The binder covered a surface made of a β-strand and the neighbouring helices of its target, a CopG family transcriptional regulator from Methanobacterium. The binder, a 93-residue miniprotein, laid its first strand alongside the target's strand and rested its helix against the target's helices.

Target sequence: MELKHKVNEEKKTREYTVTVTDSELNQFKERMTGPLDQDLLAVSRTLTDIVGNMIVRRILTDLTELDK

Starting binder: NPPPEPIIIEIIVIIQDDKPNNDWTLEVIIKINGVVIFRIKIGPGGEIIELEPNVDPDADDPELARLIAILYPLLGDLADPVYRALKDFFRNR

All structures and binding effects described here were computed, not measured. Every change was made in the binder and compared with the running best, which at first was the starting design.

## Step 1: I9Q and V13F

Taken together, I9Q and V13F appeared binding-neutral in the prediction. Both positions kept their backbone hydrogen bonds to the target strand. Q9 lost the side-chain contacts with target V20 and L25, while the larger F13 reached target V51 as well as I55. A loss and a gain may have cancelled. The starting design remained the running best.

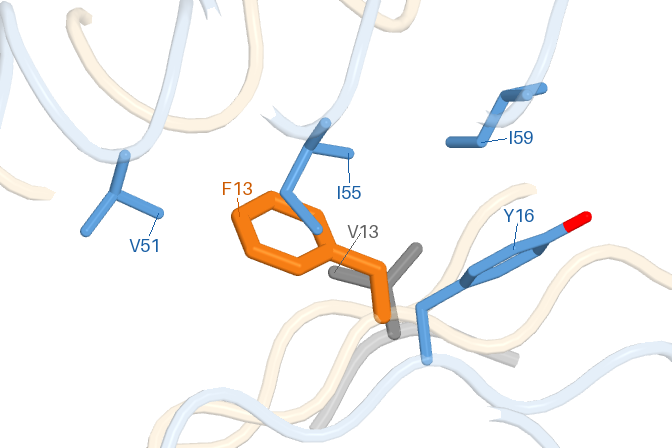
V13F is shown near target Y16, V51, I55 and I59, with the old side chain gray, the new one orange and the target's residues blue. In every panel, a dashed line is a polar contact in that particular model; some don't hold up in repeat predictions, and the text doesn't count them.

## Step 2: A85K and F89L

The A85K and F89L variant was predicted to bind about as tightly as the running best. In the binder helix, K85 lay against target L60 and L63, where alanine had only grazed L60. L89 kept the contact with target L63 and added D67. The extra contacts brought no clear benefit, and neither change was kept.

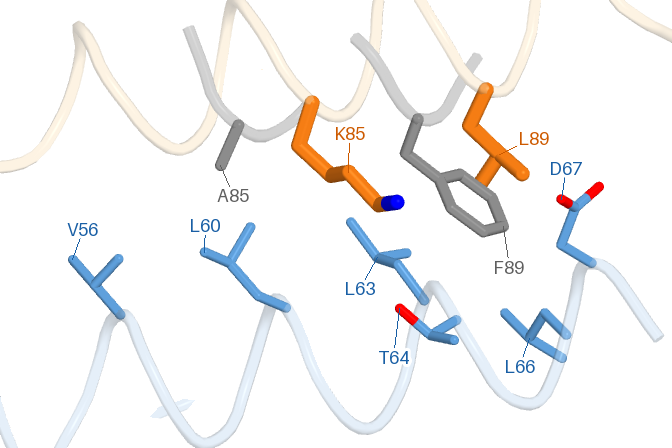
F89L and A85K are shown with target V56, L60, L63, T64, L66 and D67.

## Step 3: I7S and I14V

With I7S and I14V, predicted affinity stayed level with the running best. Serine at loop position 7 gave up a side-chain contact with target D22 but kept the backbone hydrogen bond, and V14 still touched target T13 and E15. Neither position seemed to need isoleucine's bulk. The running best stood.

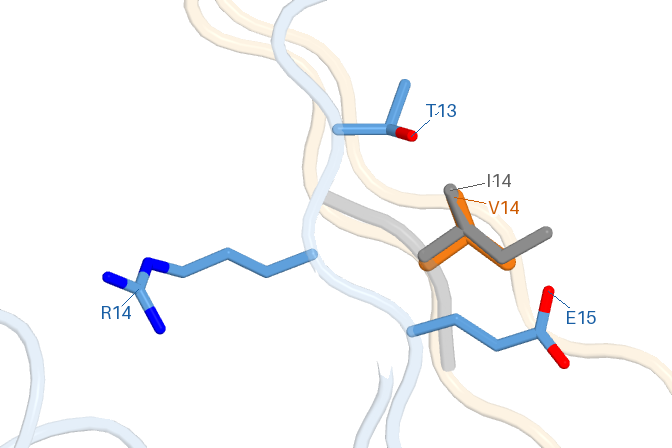
I14V is shown beside target T13, R14 and E15.

## Step 4: I70R and L78D

The computed verdict on I70R and L78D was reduced binding. Binder I70 had nestled against target L40, V43 and S44, whereas arginine retained only L40. D78 lost leucine's light touch on target G52 and I55. Both changes put charge on a helix face that met largely nonpolar surface, a plausible cost, and both were discarded.

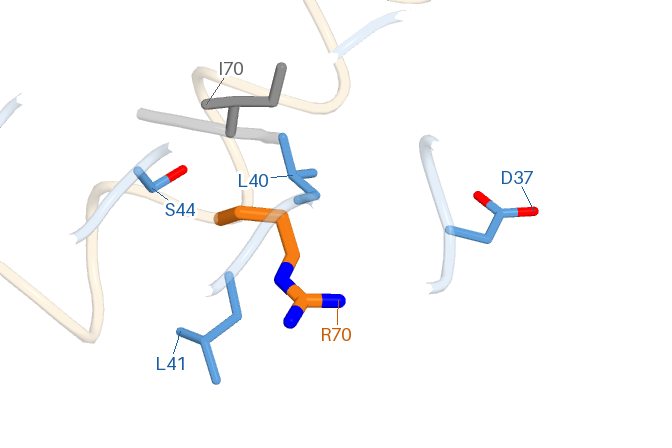
I70R is shown with target D37, L40, L41 and S44, with the old binder laid onto the new pose.

## Step 5: I12M and L74I

After I12M and L74I, the binder was expected to hold the target about as tightly as the running best did. M12 kept target T17 but let go of E15. In the helix, I74 traded target T48 for L47, staying hydrophobic beside a hydrophobic partner. Neither change was adopted.

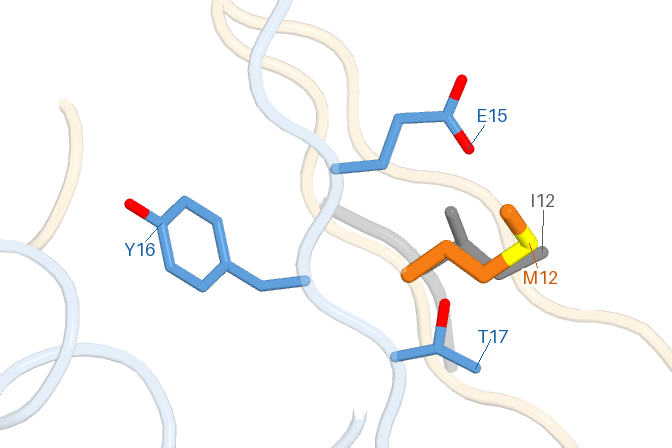
I12M is shown beside target E15, Y16 and T17.

## Step 6: L74H and L86Q

With L74H and L86Q in place, the binder was predicted to underperform the running best. H74 left target T48 for L41 and S44, while Q86, like the leucine before it, only brushed target I59 and L63. Larger polar side chains may have suited these helix sites poorly, though their effects could not be separated. The pair was dropped.

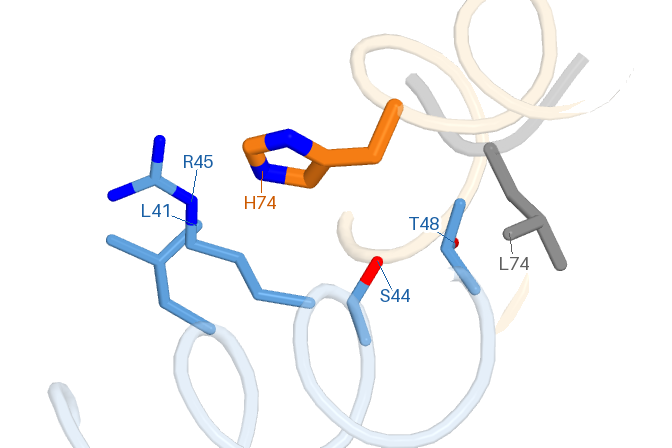
L74H is shown with target L41, S44, R45 and T48, with the old binder superposed on the new pose.

## Step 7: I7M, I9L, R66A and V82D

As a group, I7M, I9L, R66A and V82D appeared to disfavor binding in the model. M7 kept only its backbone bond to target D22, and L9 preserved isoleucine's contacts. A66 removed a positive charge near target K29 but also lost L40. D82 placed a carboxylate where valine had skimmed target V56 and I59, a likely but unproven liability. None was kept.

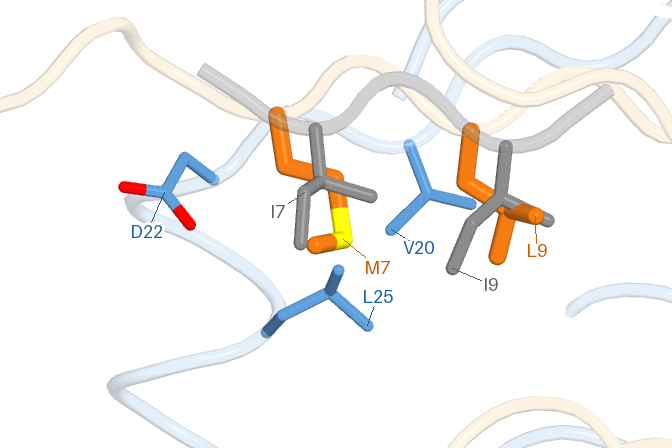
I9L and I7M are shown with target V20, D22 and L25.

## Step 8: I12T, V13I, I70L and L74T

The variant carrying I12T, V13I, I70L and L74T was computed to bind about as tightly as the running best. T12 hydrogen-bonded to target T17, I13 stayed on target I55, and T74 exchanged target T48 for a hydrogen bond to S44. L70 retained only target L40, as arginine had, so lost contacts at position 70 probably did not fully explain step 4. The running best was unchanged.

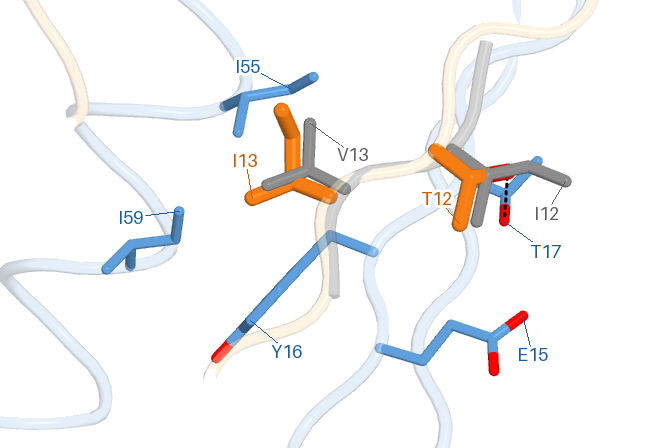
V13I and I12T are shown with target E15, Y16, T17, I55 and I59.

## Step 9: I11F, D17G, V82L and A85M

With I11F, D17G, V82L and A85M, modelled affinity remained level with the running best. F11 added target V20 to its contact with V51, and G17 kept the backbone bond to target K12. L82 settled on target V56, and M85 on I59 and L60. Bigger hydrophobic side chains seemed to fit without an overall gain, and none of the changes was carried forward.

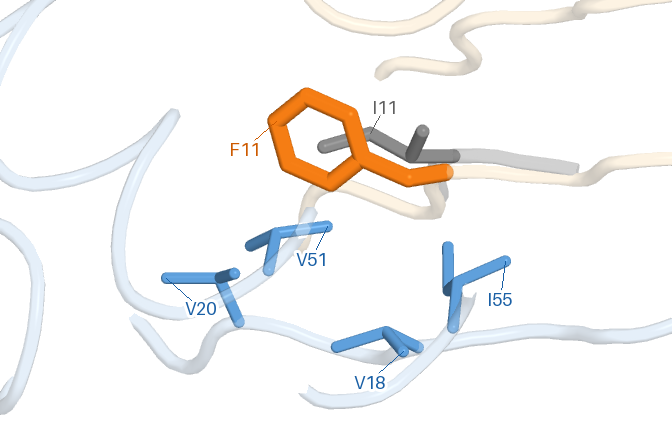
I11F is shown among target V18, V20, V51 and I55.

## Step 10: P6L and L78M

For P6L and L78M, the predicted verdict was unchanged binding. Loop residue L6 lost proline's faint contact with target D22, while M78 reached target V51. Unlike the aspartate of step 4, methionine kept position 78 nonpolar, which may explain why it was tolerated. The starting design stayed in place.

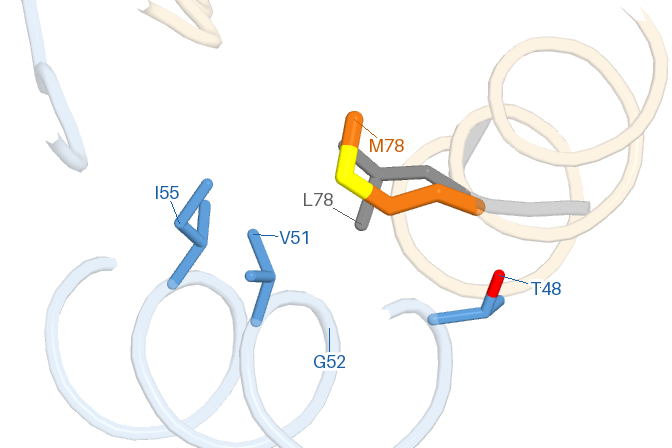
L78M is shown with target T48, V51, G52 and I55.

## Step 11: I15V and R66D

After I15V and R66D, the binder was predicted to grip the target more tightly than the running best did. V15 preserved the backbone bond to target R14 and the contact with I59. D66 still touched target L40 but replaced a positive charge beside target K29 with a negative one. Relief of that repulsion was the likeliest explanation, though neither change was tested alone. This variant became the running best.

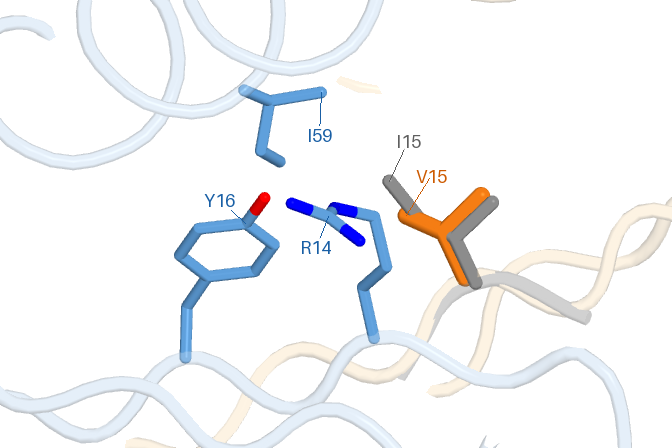
I15V is shown with target R14, Y16 and I59.

## Step 12: Q16P, N22D, P81K and F89W

With Q16P, N22D, P81K and F89W in place, the binder was expected to outperform the running best. Tryptophan spread across target L60, L63 and T64, where phenylalanine had met only L63. K81 lay along target G52 and V56, which proline had hardly reached. P16 lost a hydrogen bond to the backbone of target K11, and binder position 22 stayed out of steady contact. Broader coverage of the target helix may have driven the gain. All four changes were carried forward into the new running best.

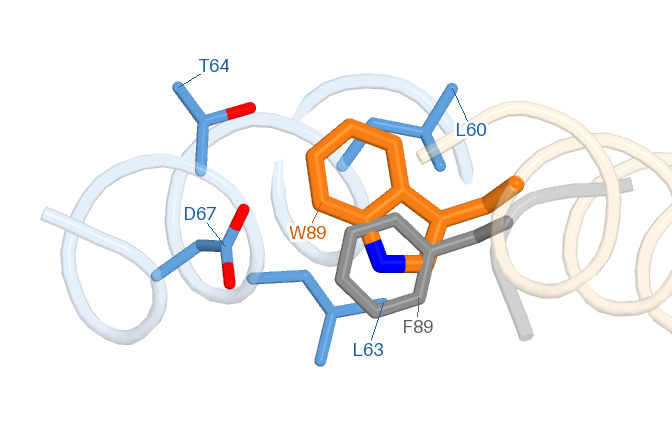
F89W is shown with target L60, L63, T64 and D67.

## Step 13: D17F and K19G

Together, D17F and K19G appeared neutral for predicted binding. In the loop after the binder strand, F17 gave up a salt bridge with target R14 but reached target V7 and L66, keeping its backbone bond to K12. Position 19 remained marginal. Nonpolar contact may have offset the lost charge pair, and the step 12 design stood.

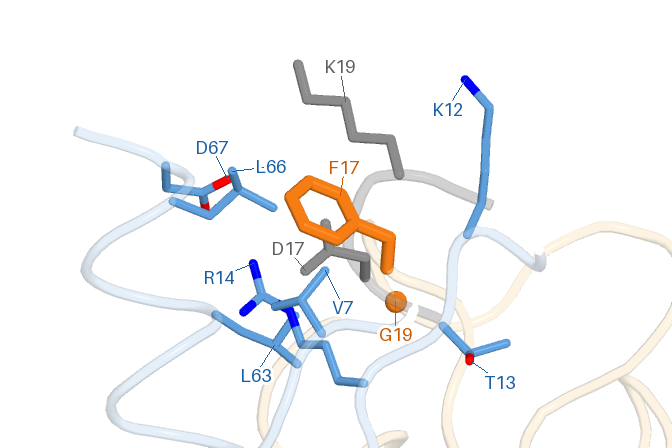
D17F and K19G are shown with target V7, K12, T13, R14, L63, L66 and D67.

## Step 14: L71I, L74K, D77E and K81E

The L71I, L74K, D77E and K81E variant was predicted to bind far less tightly than the running best. I71 moved onto target L47, but K74 lost that residue, and E77 made no lasting contact. E81 lost target V56, and binder D66 lost a salt bridge with target K29. A charge at position 74 and the charge reversal at 81 were both plausible causes. The set was rejected.

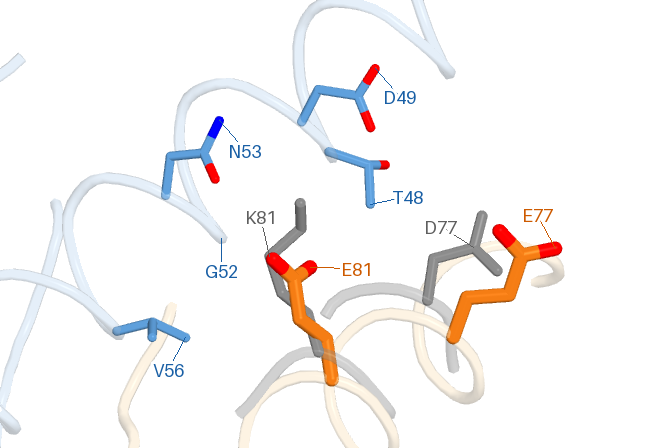
K81E and D77E are shown with target T48, D49, G52, N53 and V56.

## Step 15: V13E, P73S, A85F and W89Q

With V13E, P73S, A85F and W89Q, predicted affinity sank far below the running best. The complex could not be placed reliably, so new contacts could not be read. Binder V13 had faced target I55, and W89 had covered target L60, L63 and T64. Glutamate and glutamine would be poor replacements at these mostly nonpolar sites, although the helix changes at 73 and 85 could have contributed. Nothing was kept.

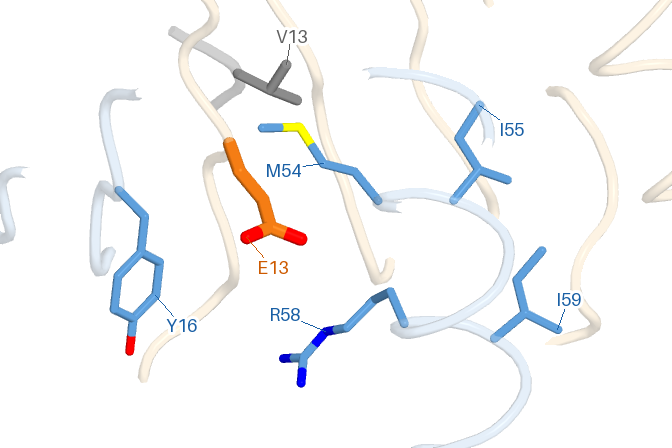
V13E is shown with target Y16, M54, I55, R58 and I59.

## Step 16: V13I and I70K

The computed verdict on V13I and I70K was greatly reduced binding. I13 kept its backbone bond and touched target I55 and I59, while K70 lost target V43 and S44 and held only L40. Isoleucine at 13 and leucine at 70 had both been tolerated in step 8, so suspicion fell on the positive charge at 70, echoing step 4. The pair was discarded.

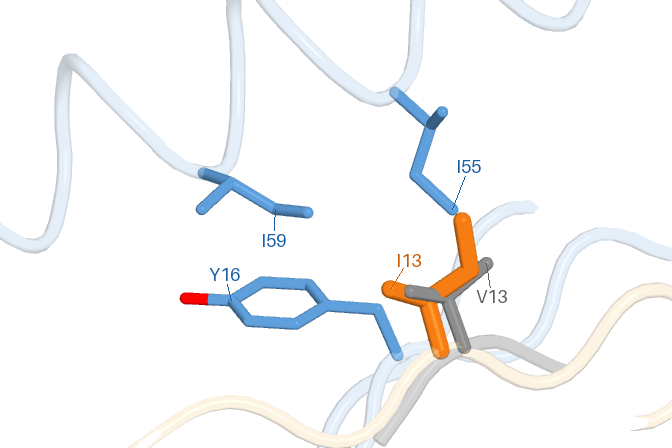
V13I is shown with target Y16, I55 and I59.

## Step 17: I7M and L74E

After I7M and L74E, the modelled binder held the target much more loosely than the running best did. M7 lost side-chain contact with target D22, as serine had without apparent harm in step 3. E74 formed a salt bridge with target R45 but lost L47. The bridge probably did not repay the cost of putting a charge into this part of the interface. Neither change was retained.

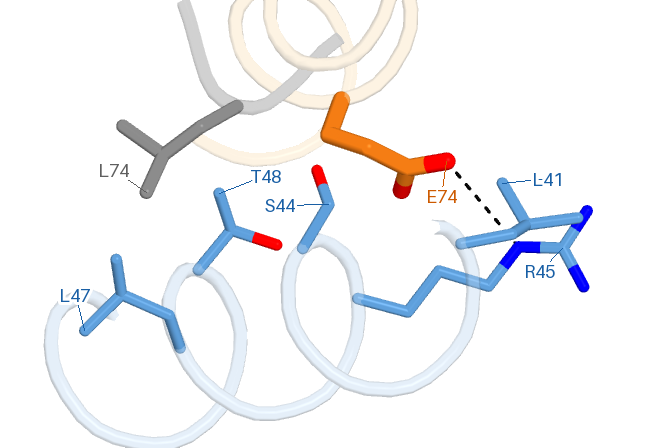
L74E is shown with target L41, S44, R45, L47 and T48.

## Step 18: E10P, E63N, D77W and L86W

With E10P, E63N, D77W and L86W in place, the binder was predicted to fall far short of the running best. N63 removed a negative charge near target D22, W77 gained target R45 and T48, and W86 only grazed target L63. P10 largely lost target T17. Proline lacks a backbone NH and fits poorly in mid-strand, so it may have distorted the pairing, but the contacts did not settle the cause. The changes were dropped.

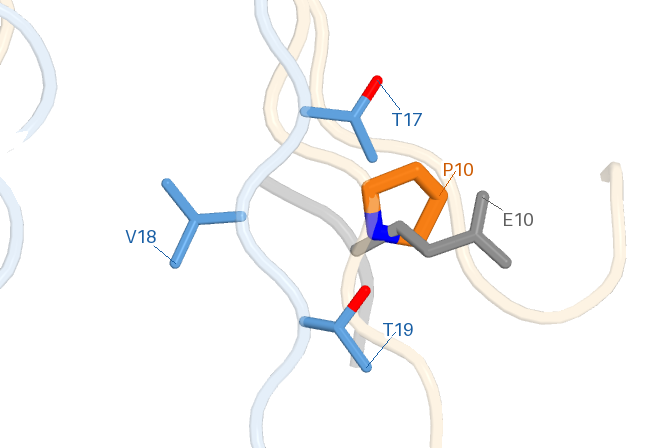
E10P is shown beside target T17, V18 and T19.

## Step 19: E10A and V15P

Taken together, E10A and V15P appeared to disfavor binding strongly in the prediction. A10 barely reached target T17. P15 lost the backbone bond to target R14 and the contacts with Y16 and I59. Farther along, binder I7 and I9 lost their backbone bonds too, suggesting that proline had loosened the strand pairing well beyond its own site. The pair was not kept.

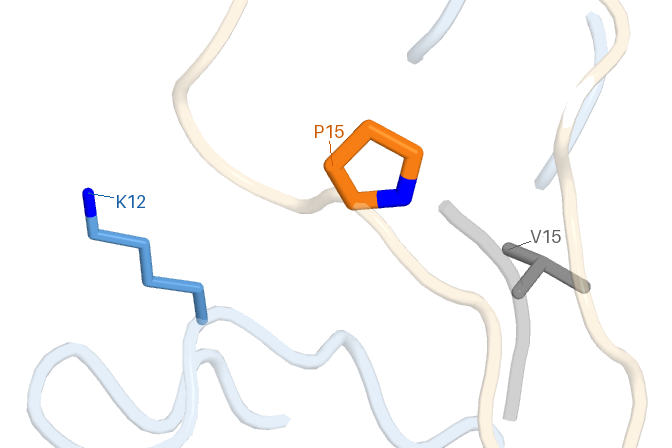
V15P is shown with target K12, with the old binder laid onto the new pose.

## The overall best

The best design came from step 12 and carried I15V, Q16P, N22D, R66D, P81K and F89W. It was predicted to bind far better than the start, with a confidently modelled interface.

Final binder: NPPPEPIIIEIIVIVPDDKPNDDWTLEVIIKINGVVIFRIKIGPGGEIIELEPNVDPDADDPELADLIAILYPLLGDLADKVYRALKDWFRNR

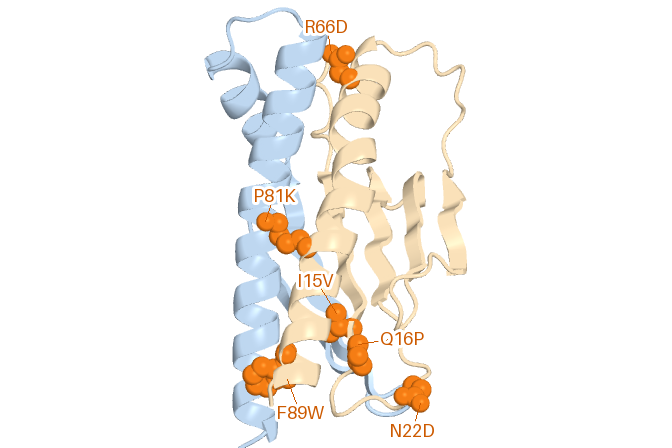
The whole final complex is shown with the target pale blue, the binder pale orange and the side chains that differ from the start as orange spheres.

## What this target wants

The predictions favored an unbroken strand pairing, with the backbone of binder positions 7, 9, 11, 13, 15 and 17 bonded to target D22, V20, V18, Y16, R14 and K12. They favored hydrophobic side chains at 11, 13 and 15, facing target V51, I55 and I59, with latitude in size. Positions 7, 12, 14 and 17 accepted substitutions.

On the binder helix, the predictions favored an aliphatic residue at 70 against target L40, and leucine or a similarly compact, uncharged residue at 74 near target L47 and T48. The gains came with aspartate at 66 beside target K29, lysine at 81 along target V56, and tryptophan at 89 over target L60, L63 and T64, although none was tested alone.

The predictions argued against charge at binder positions 70 and 74, even when it made a salt bridge, and more tentatively against acidic residues at 13, 78, 81 and 82. They also disfavored proline within the paired strand at 10 or 15, although it was accommodated at 16, where the strand ended.